Researcher: This site on RecX, a regulatory protein from Alkalimarinus, mixes arginines and glutamates with hydrophobic side chains across helices and loops. How can a helical minibinder accommodate both charges while covering the greasy parts?

The target sequence is: MNSSESGQERQEAPENEVLTDIRGRIIRALARREHSRYELKVKMTLKSFDSGLIDRVLDQLEFESLVSDERFAEAYCYHRKARGFGPVKIATELRERQVDNSLVDRYVDPTMADWFESASYQREKKFGASKIKDFADKAKQMRFLYQKGFTQDQISSAIGEVS

The starting binder is: RTPEEYRAASEEYLAGIERGLRELARRFGPRAERGIERVRVLLAHAENLSSRSSSLAVLEDVAALYQRARQEVAFYREKLAGEE

Predicted structure:
């Protein structure tokens, strides 16, 4: 009867204290920045809390609007874009954090004009306003913008013609 | 940090947050409503926590929520200004 007795003691004695502990830790994480639900689930799992108890706390916090994947996506995109990253990289990073595709598409829409402006700004900031002199220079600048996570259309728009 | 120091910091944070909310409303009007409501949710949770306990741990959590609310005010100020 060891498993039954152990399961009952673990479930009975500490549950309210465990839920309070999980909640406090999540609130303190949210005090530093927005988090996706998935990020918070991973953080609490790494601290060895029970998955079911983590989910119960996260469900409560979502109902209370303290946790929101939508606000996380908005804030994450804003801050990453300000650091010069493009929509392909940001969308990938949001999906890695389990943000729903509909939210990613809403907040990281690569067809919006401001991404094209961002690509142009990042090119000028890195390489200056001079026209591109040759194909080697063009390839170097394209590689930089690609590594920043801009789309082909955005890169082409930012770089223009060699000739 | 003492309980009194946490309470004093939280009062100062709250005053600054309330001033920031009025500025967002005045400057951006309806465009700030979502951000203002978000900040109000954080404040409501901080008030709920502080009304239930005055332990040092709760005072720390309340201060953390107010610090988060300050960051949210700054975020919406920057974001909305950049959309002009």
């Amino acid at each position: 009867m060891n498993s039954s007795e152990s399961g009952q003691e673990r479930q009975e004695a500490p549950e309210n204290e465990v839920l309070t502990d999980i909640r406090g830790r999540i609130i303190r994480a949210l005090a530093r920045r927005e988090h996706s639900r998935y990020e918070l689930k991973v953080k609490m799992t790494l601290k060895s809390f029970d998955s079911g108890l983590i989910d119960r706390v996260l469900d409560q916090l979502e109902f209370e609007s303290l946790v929101s994947d939508e606000r996380f996506a908005e804030a994450y995109c804003y801050h990453r874009k300000a650091r010069g990253f493009g929509p392909v990289k940001i969308a990938t990073e949001l999906r890695e954090r389990q943000v729903d595709n509909s939210l990613v598409d809403r907040y990281v829409d690569p067809t919006m004009a401001d991404w094209f402006e961002s690509a142009s700004y990042q090119r000028e900031k890195k390489f200056g306003a001079s026209k591109i002199k040759d194909f080697a220079d063009k390839a170097k600048q394209m590689r930089f913008l690609y590594q920043k996570g801009f789309t082909q259309d955005q890169i082409s728009s930012a770089i223009g013609e060699v000739s | 940090r003492t309980p009194e120091e946490y309470r004093a910091a939280s009062e100062e944070y709250l005053a600054g947050i309330e001033r920031g909310l009025r500025e967002l409303a005045r400057r951006f009007g309806p465009r700030a409503e979502r951000g203002i409501e978000r900040v109000r949710v954080l404040l409501a949770h901080a008030e709920n926590l502080s009304s239930r306990s005055s332990s040092l741990a709760v005072l720390e959590d309340v201060a953390a929520l107010y610090q988060r609310a300050r960051q949210e005010v700054a975020f919406y100020r920057e974001k909305l200004a950049g959309e002009e």

Modeller: All the structures and outcomes here are calculated, not measured. Each trial makes substitutions in the binder and is compared with the reference, the best design so far.

Researcher: What about R34K+R68K? Binder R34 forms a salt bridge with target E74. R68 pairs with target E34, hydrogen-bonds to the L30 backbone and lies against that stretch.

Modeller: Predicted affinity decreases, and the binder has no reliable placement. Lysine keeps the charge, so arginine's reach or broader hydrogen bonding may matter at one or both positions.

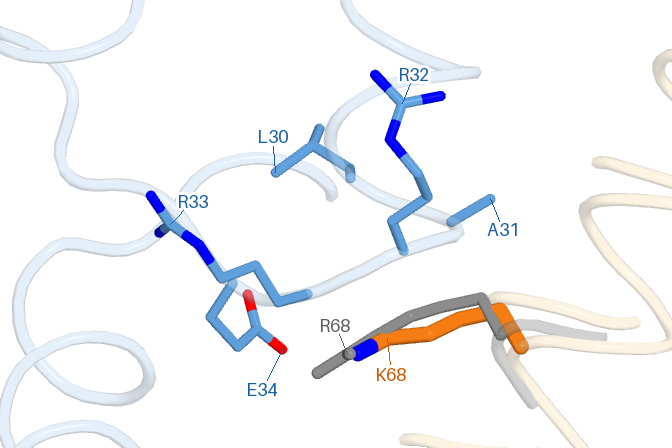
R68K beside target L30 to E34, with the old side chain gray, the new one orange and target residues blue. Each close-up shows one of several predicted models, with close polar atoms joined by dashes; only those that persist from model to model count as bonds in the text.

Researcher: And G82D, where the glycine near the end of helix 3 makes no lasting contact?

Modeller: The modelled interaction gets stronger. D82 hydrogen-bonds to target Y78, probably adding an anchor that glycine cannot supply. This becomes the reference.

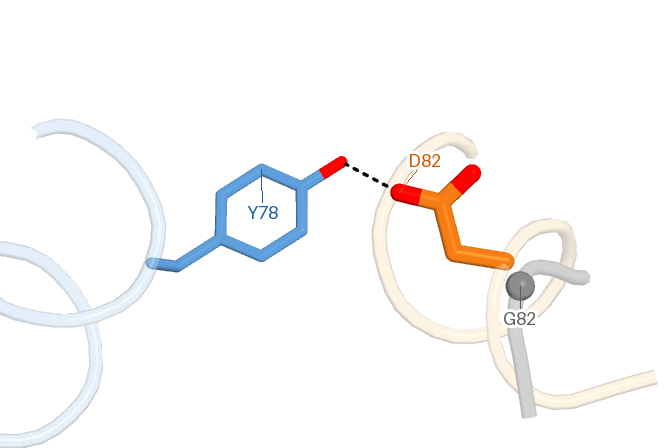
G82D with target Y78.

Researcher: Next is A64S+E72N. Binder A64 rests against target R28, and E72 sits near the like-charged target E34.

Modeller: The calculation disfavors it, leaving the pose uncertain. Any relief of repulsion may be outweighed because both new residues support helices less well.

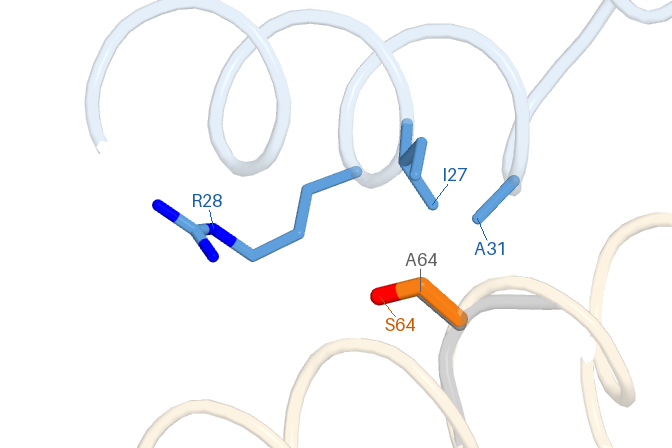
A64S overlaid on the earlier pose, with target I27, R28 and A31.

Researcher: L65R+E72I changes the same glutamate, plus the leucine touching target I27.

Modeller: Predicted affinity decreases sharply, and no dependable pose emerges. Putting a charge against a hydrophobic residue is a plausible cause, though E72I may contribute.

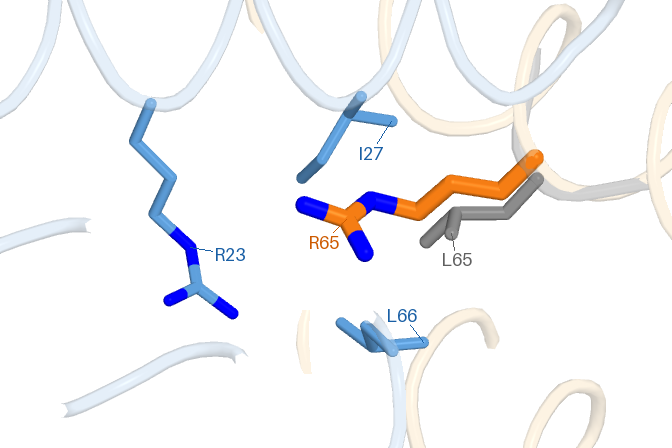
L65R overlaid on the earlier pose, with target R23, I27 and L66.

Researcher: How does E60P+F75E fare? Binder E60 grazes target R28, while F75 nestles against target E74, A75 and Y78.

Modeller: It is strongly disfavored by the calculation, with no clear binding arrangement. Proline can disrupt helix 3, and glutamate swaps a packing ring for a charge near target E74. Either could suffice.

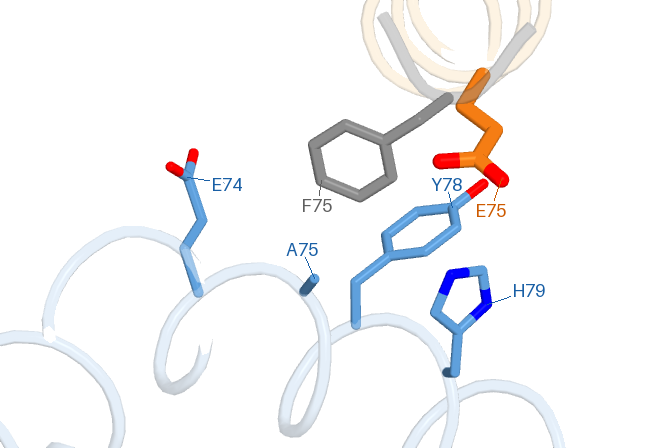
F75E with target E74, A75, Y78 and H79.

Researcher: Take H45F+D82S. Binder H45 touches target E64 and L66 and hydrogen-bonds to the E64 backbone. D82 bonds to target Y78.

Modeller: The modelled interaction gets much weaker, and the placement is unresolved. Phenylalanine cannot make histidine's hydrogen bond and serine may fall short of the tyrosine, but their effects are inseparable here.

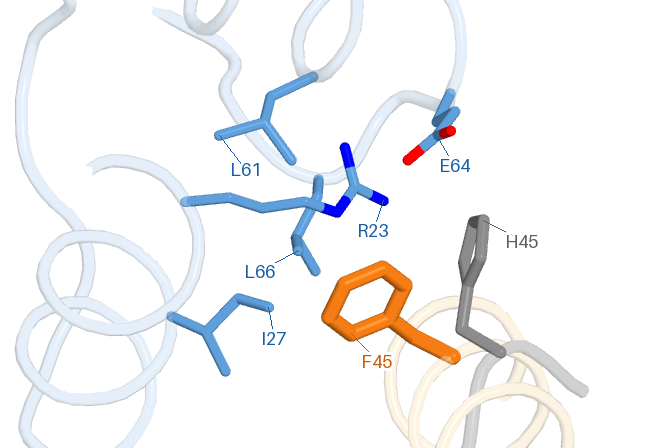
H45F with target R23, I27, L61, E64 and L66.

Researcher: What of R38S+F75W? Binder R38 pairs with target E34, bonds to the S65 backbone and leans on R71 despite their shared charge. F75 occupies the patch by target Y78.

Modeller: Predicted affinity decreases, without a trustworthy pose. Serine is probably too short for arginine's contacts, and tryptophan may crowd the patch.

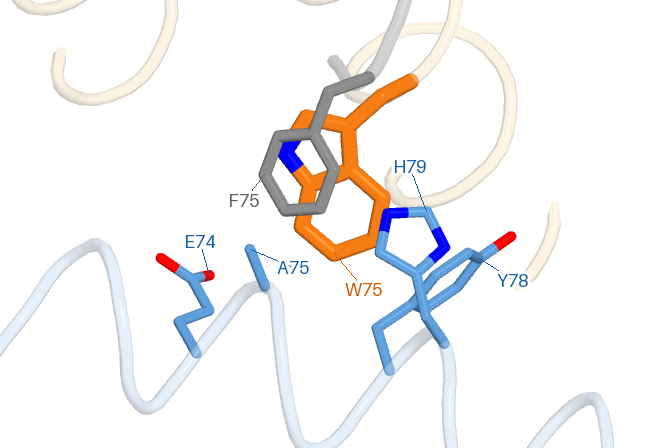
F75W with target E74, A75, Y78 and H79.

Researcher: In E78R+K79L, both original residues touch target Y78, and K79 also forms a salt bridge with target E74.

Modeller: The calculation heavily disfavors the pair and settles on no position for the binder. Leucine cannot keep that salt bridge, which may explain part of the loss.

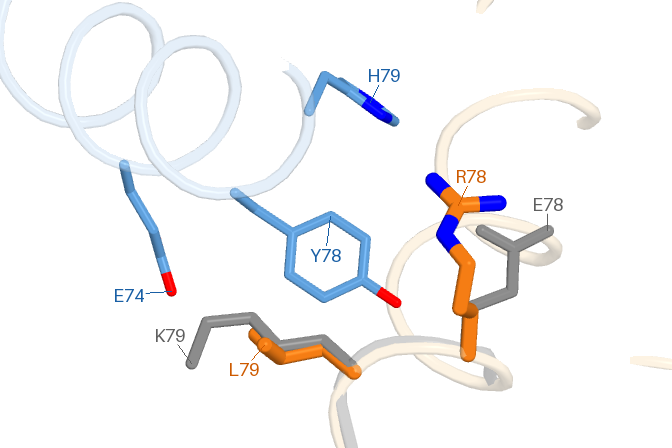
E78R+K79L overlaid on the earlier pose, with target E74, Y78 and H79.

Researcher: Then comes D61N+A63L. Binder D61 has a salt bridge to target R28, and A63 has no persistent contact.

Modeller: Predicted affinity increases greatly, making this the reference. N61 hydrogen-bonds to target R28, and binder E60 now lies against that arginine, while R68 leaves target A31. L63 stays off the target. A neutral partner may suit R28, or leucine may steady the binder's fold; neither substitution is isolated.

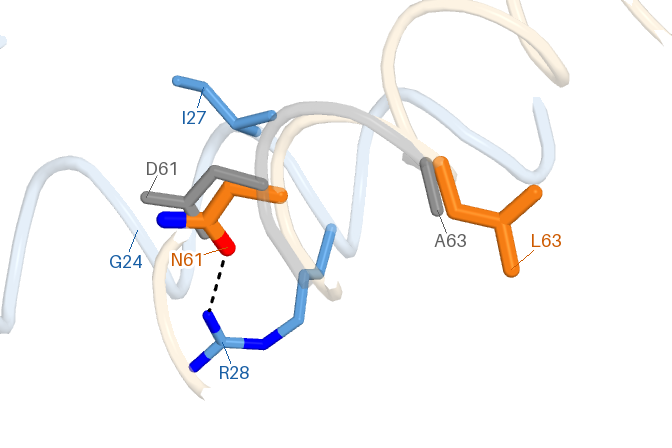
D61N+A63L with target G24, I27 and R28.

Researcher: What does L42A do? This helix 2 leucine only brushes target L66.

Modeller: The modelled interaction gets far weaker. Alanine still brushes it. Binder R68 leaves target R33 and pairs with E34, close to the like-charged R71, which gains a salt bridge from binder E72. These shifts hardly explain the size of the loss; perhaps leucine holds the binder's helices in position.

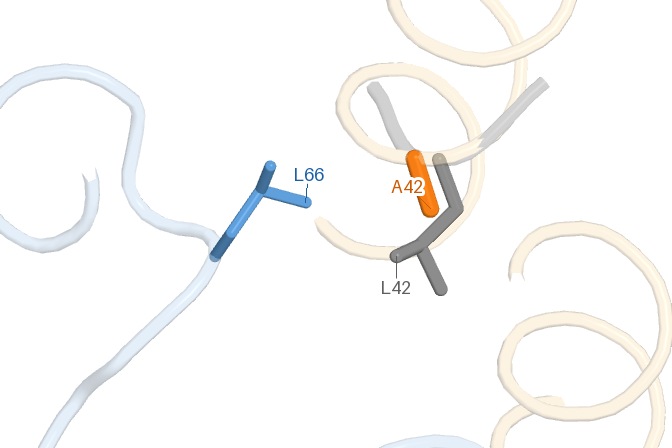
L42A with target L66.

Researcher: Consider N61D+E78R. Binder N61 hydrogen-bonds to target R28, and E78 now scarcely reaches target Y78.

Modeller: Predicted affinity decreases steeply. D61 regains its salt bridge and R78 lies against the tyrosine, so the contacts don't account for it. Both residues have appeared in poorer designs, and either could be responsible.

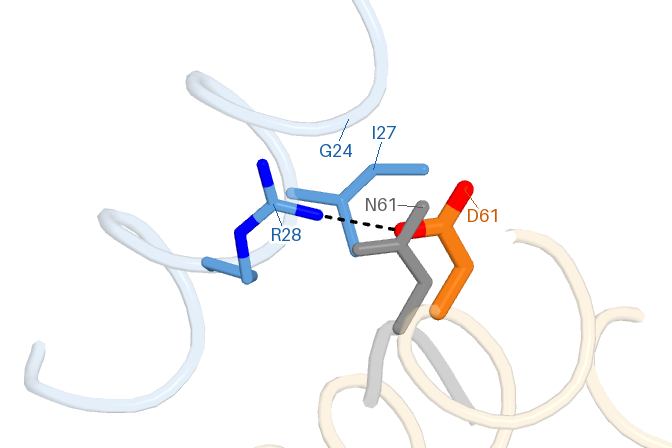
N61D with target G24, I27 and R28.

Researcher: And F75L+E78A, replacing the ring on target E74, A75 and Y78 along with that lightly touching glutamate?

Modeller: This is strongly disfavored by the calculation, and the pose becomes doubtful. Leucine may not cover the patch as a flat ring does, although E78A clouds that inference.

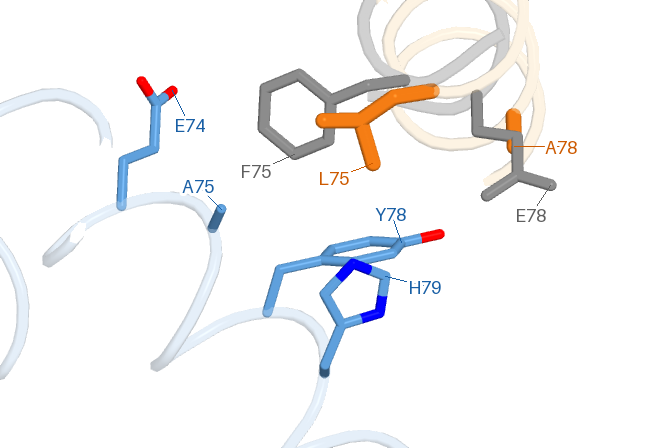
F75L+E78A with target E74, A75, Y78 and H79.

Researcher: How about R68L alone? The arginine currently bonds to the backbone of target L30 and touches R33.

Modeller: The modelled interaction gets weaker. Leucine rests on target L30 but keeps neither of those contacts, suggesting this position benefits from a hydrogen-bonding tip.

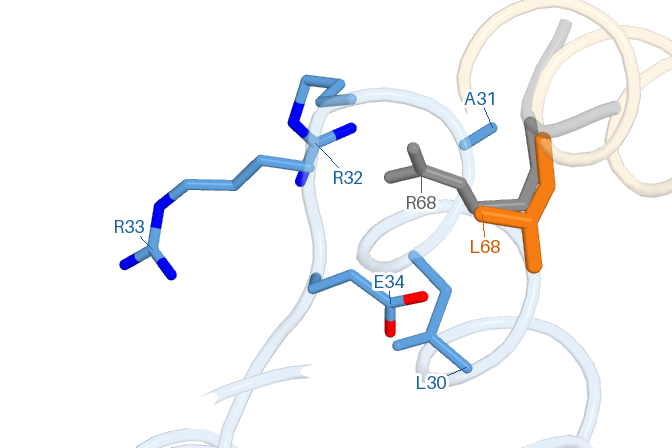
R68L with target L30 to E34.

Researcher: D82F puts a ring in place of the aspartate bonded to target Y78. What follows?

Modeller: A large decrease in predicted affinity. F82 finds no stable contact, so the likely cost is a hydrogen bond lost with no aromatic packing in return.

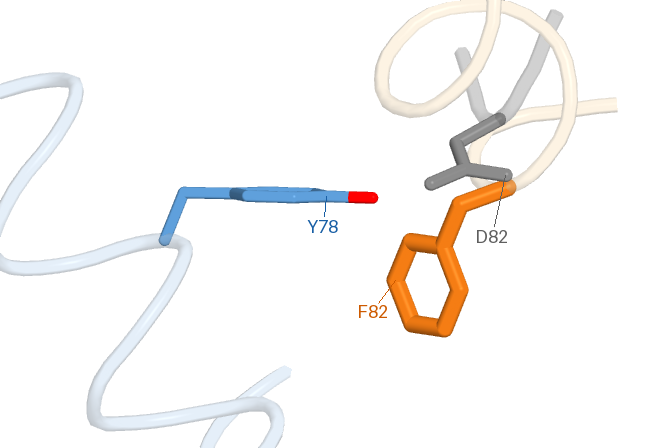
D82F with target Y78.

Researcher: R34M+R68Y replaces the arginine paired with target E74 and the one bonded to the target L30 backbone.

Modeller: Predicted affinity is essentially unchanged, and the reference stays. M34 loses touch with the target. Y68 covers target L30, A31 and E34 and hydrogen-bonds to E34, R71 and the L66 backbone, while binder Q71 bonds to the target L30 backbone. These gains may offset the lost bonds.

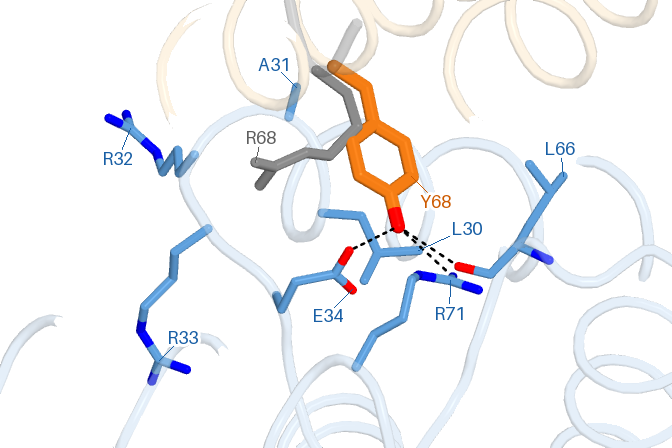
R68Y with target L30 to E34, L66 and R71.

Researcher: What happens with A74E+E78D? Binder A74 has no regular partner, and E78 just skims target Y78.

Modeller: The calculation favors it, so it becomes the reference. Binder E74 remains off the target, D78 makes a backbone hydrogen bond with target Y78, and binder Q67 settles against target A31. Helix 3 may sit better, though the credit cannot be divided.

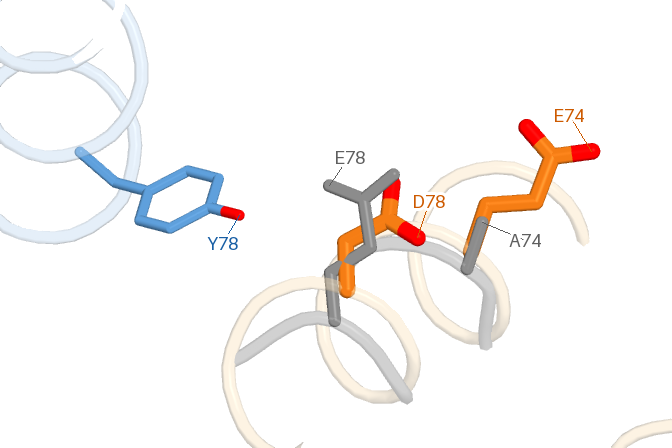
A74E+E78D with target Y78.

Researcher: And H45Y, at the histidine that touches target E64 and L66 and bonds to the E64 backbone?

Modeller: The modelled interaction gets weaker. Tyrosine keeps the packing and hydrogen-bonds to target R23 and E64, but the new contacts of binder Q67 and D78 disappear. The larger ring may nudge the binder out of place.

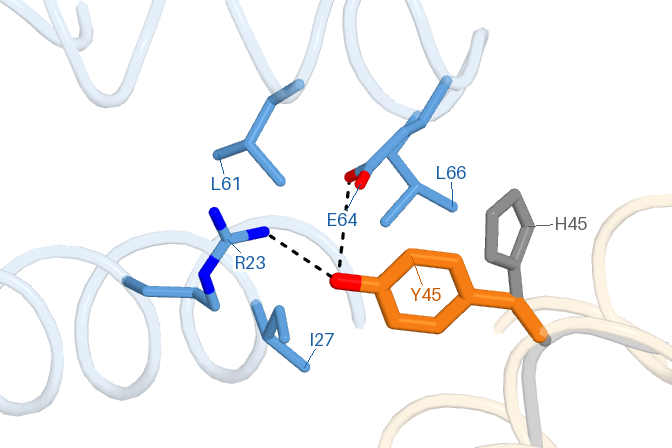
H45Y with target R23, I27, L61, E64 and L66.

Researcher: Which design comes out best overall?

Modeller: The one carrying D61N+A63L+A74E+E78D+G82D. Its interface is confidently modelled, and its predicted affinity is far above that of the start.

Its sequence is: RTPEEYRAASEEYLAGIERGLRELARRFGPRAERGIERVRVLLAHAENLSSRSSSLAVLENVLALYQRARQEVEFYRDKLADEE

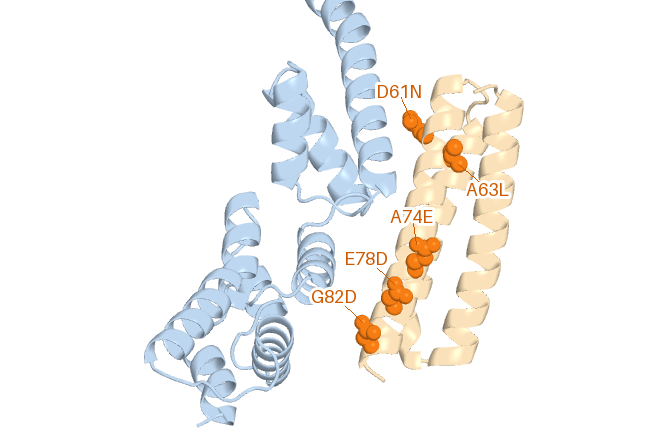
The final complex, with the target pale blue, the binder pale orange and side chains that differ from the start as orange spheres.

Researcher: So what does this target want from a binder?

Modeller: The predictions favor a helix 3 that spans two target patches. At target I27 and R28, they favor hydrophobic A64 and L65, with E60 and neutral N61 meeting the arginine and L63 behind. At target E74 and Y78, they favor aromatic F75, positive K79 and the hydrogen bonds of D78 and D82. Between the patches, binder position 68 appears to need a long hydrogen-bonding side chain such as arginine, or possibly tyrosine. On helix 2, they favor keeping R34 and R38 for the target's glutamates, a bulky L42 and a compact, polar H45.

The clearest things to avoid, from single substitutions, are alanine at binder position 42, tyrosine at 45, leucine at 68 and phenylalanine at 82. Paired substitutions also caution against proline in helix 3, charge at 65, arginine at 78 and replacing F75. Extra contacts alone do not ensure higher predicted affinity.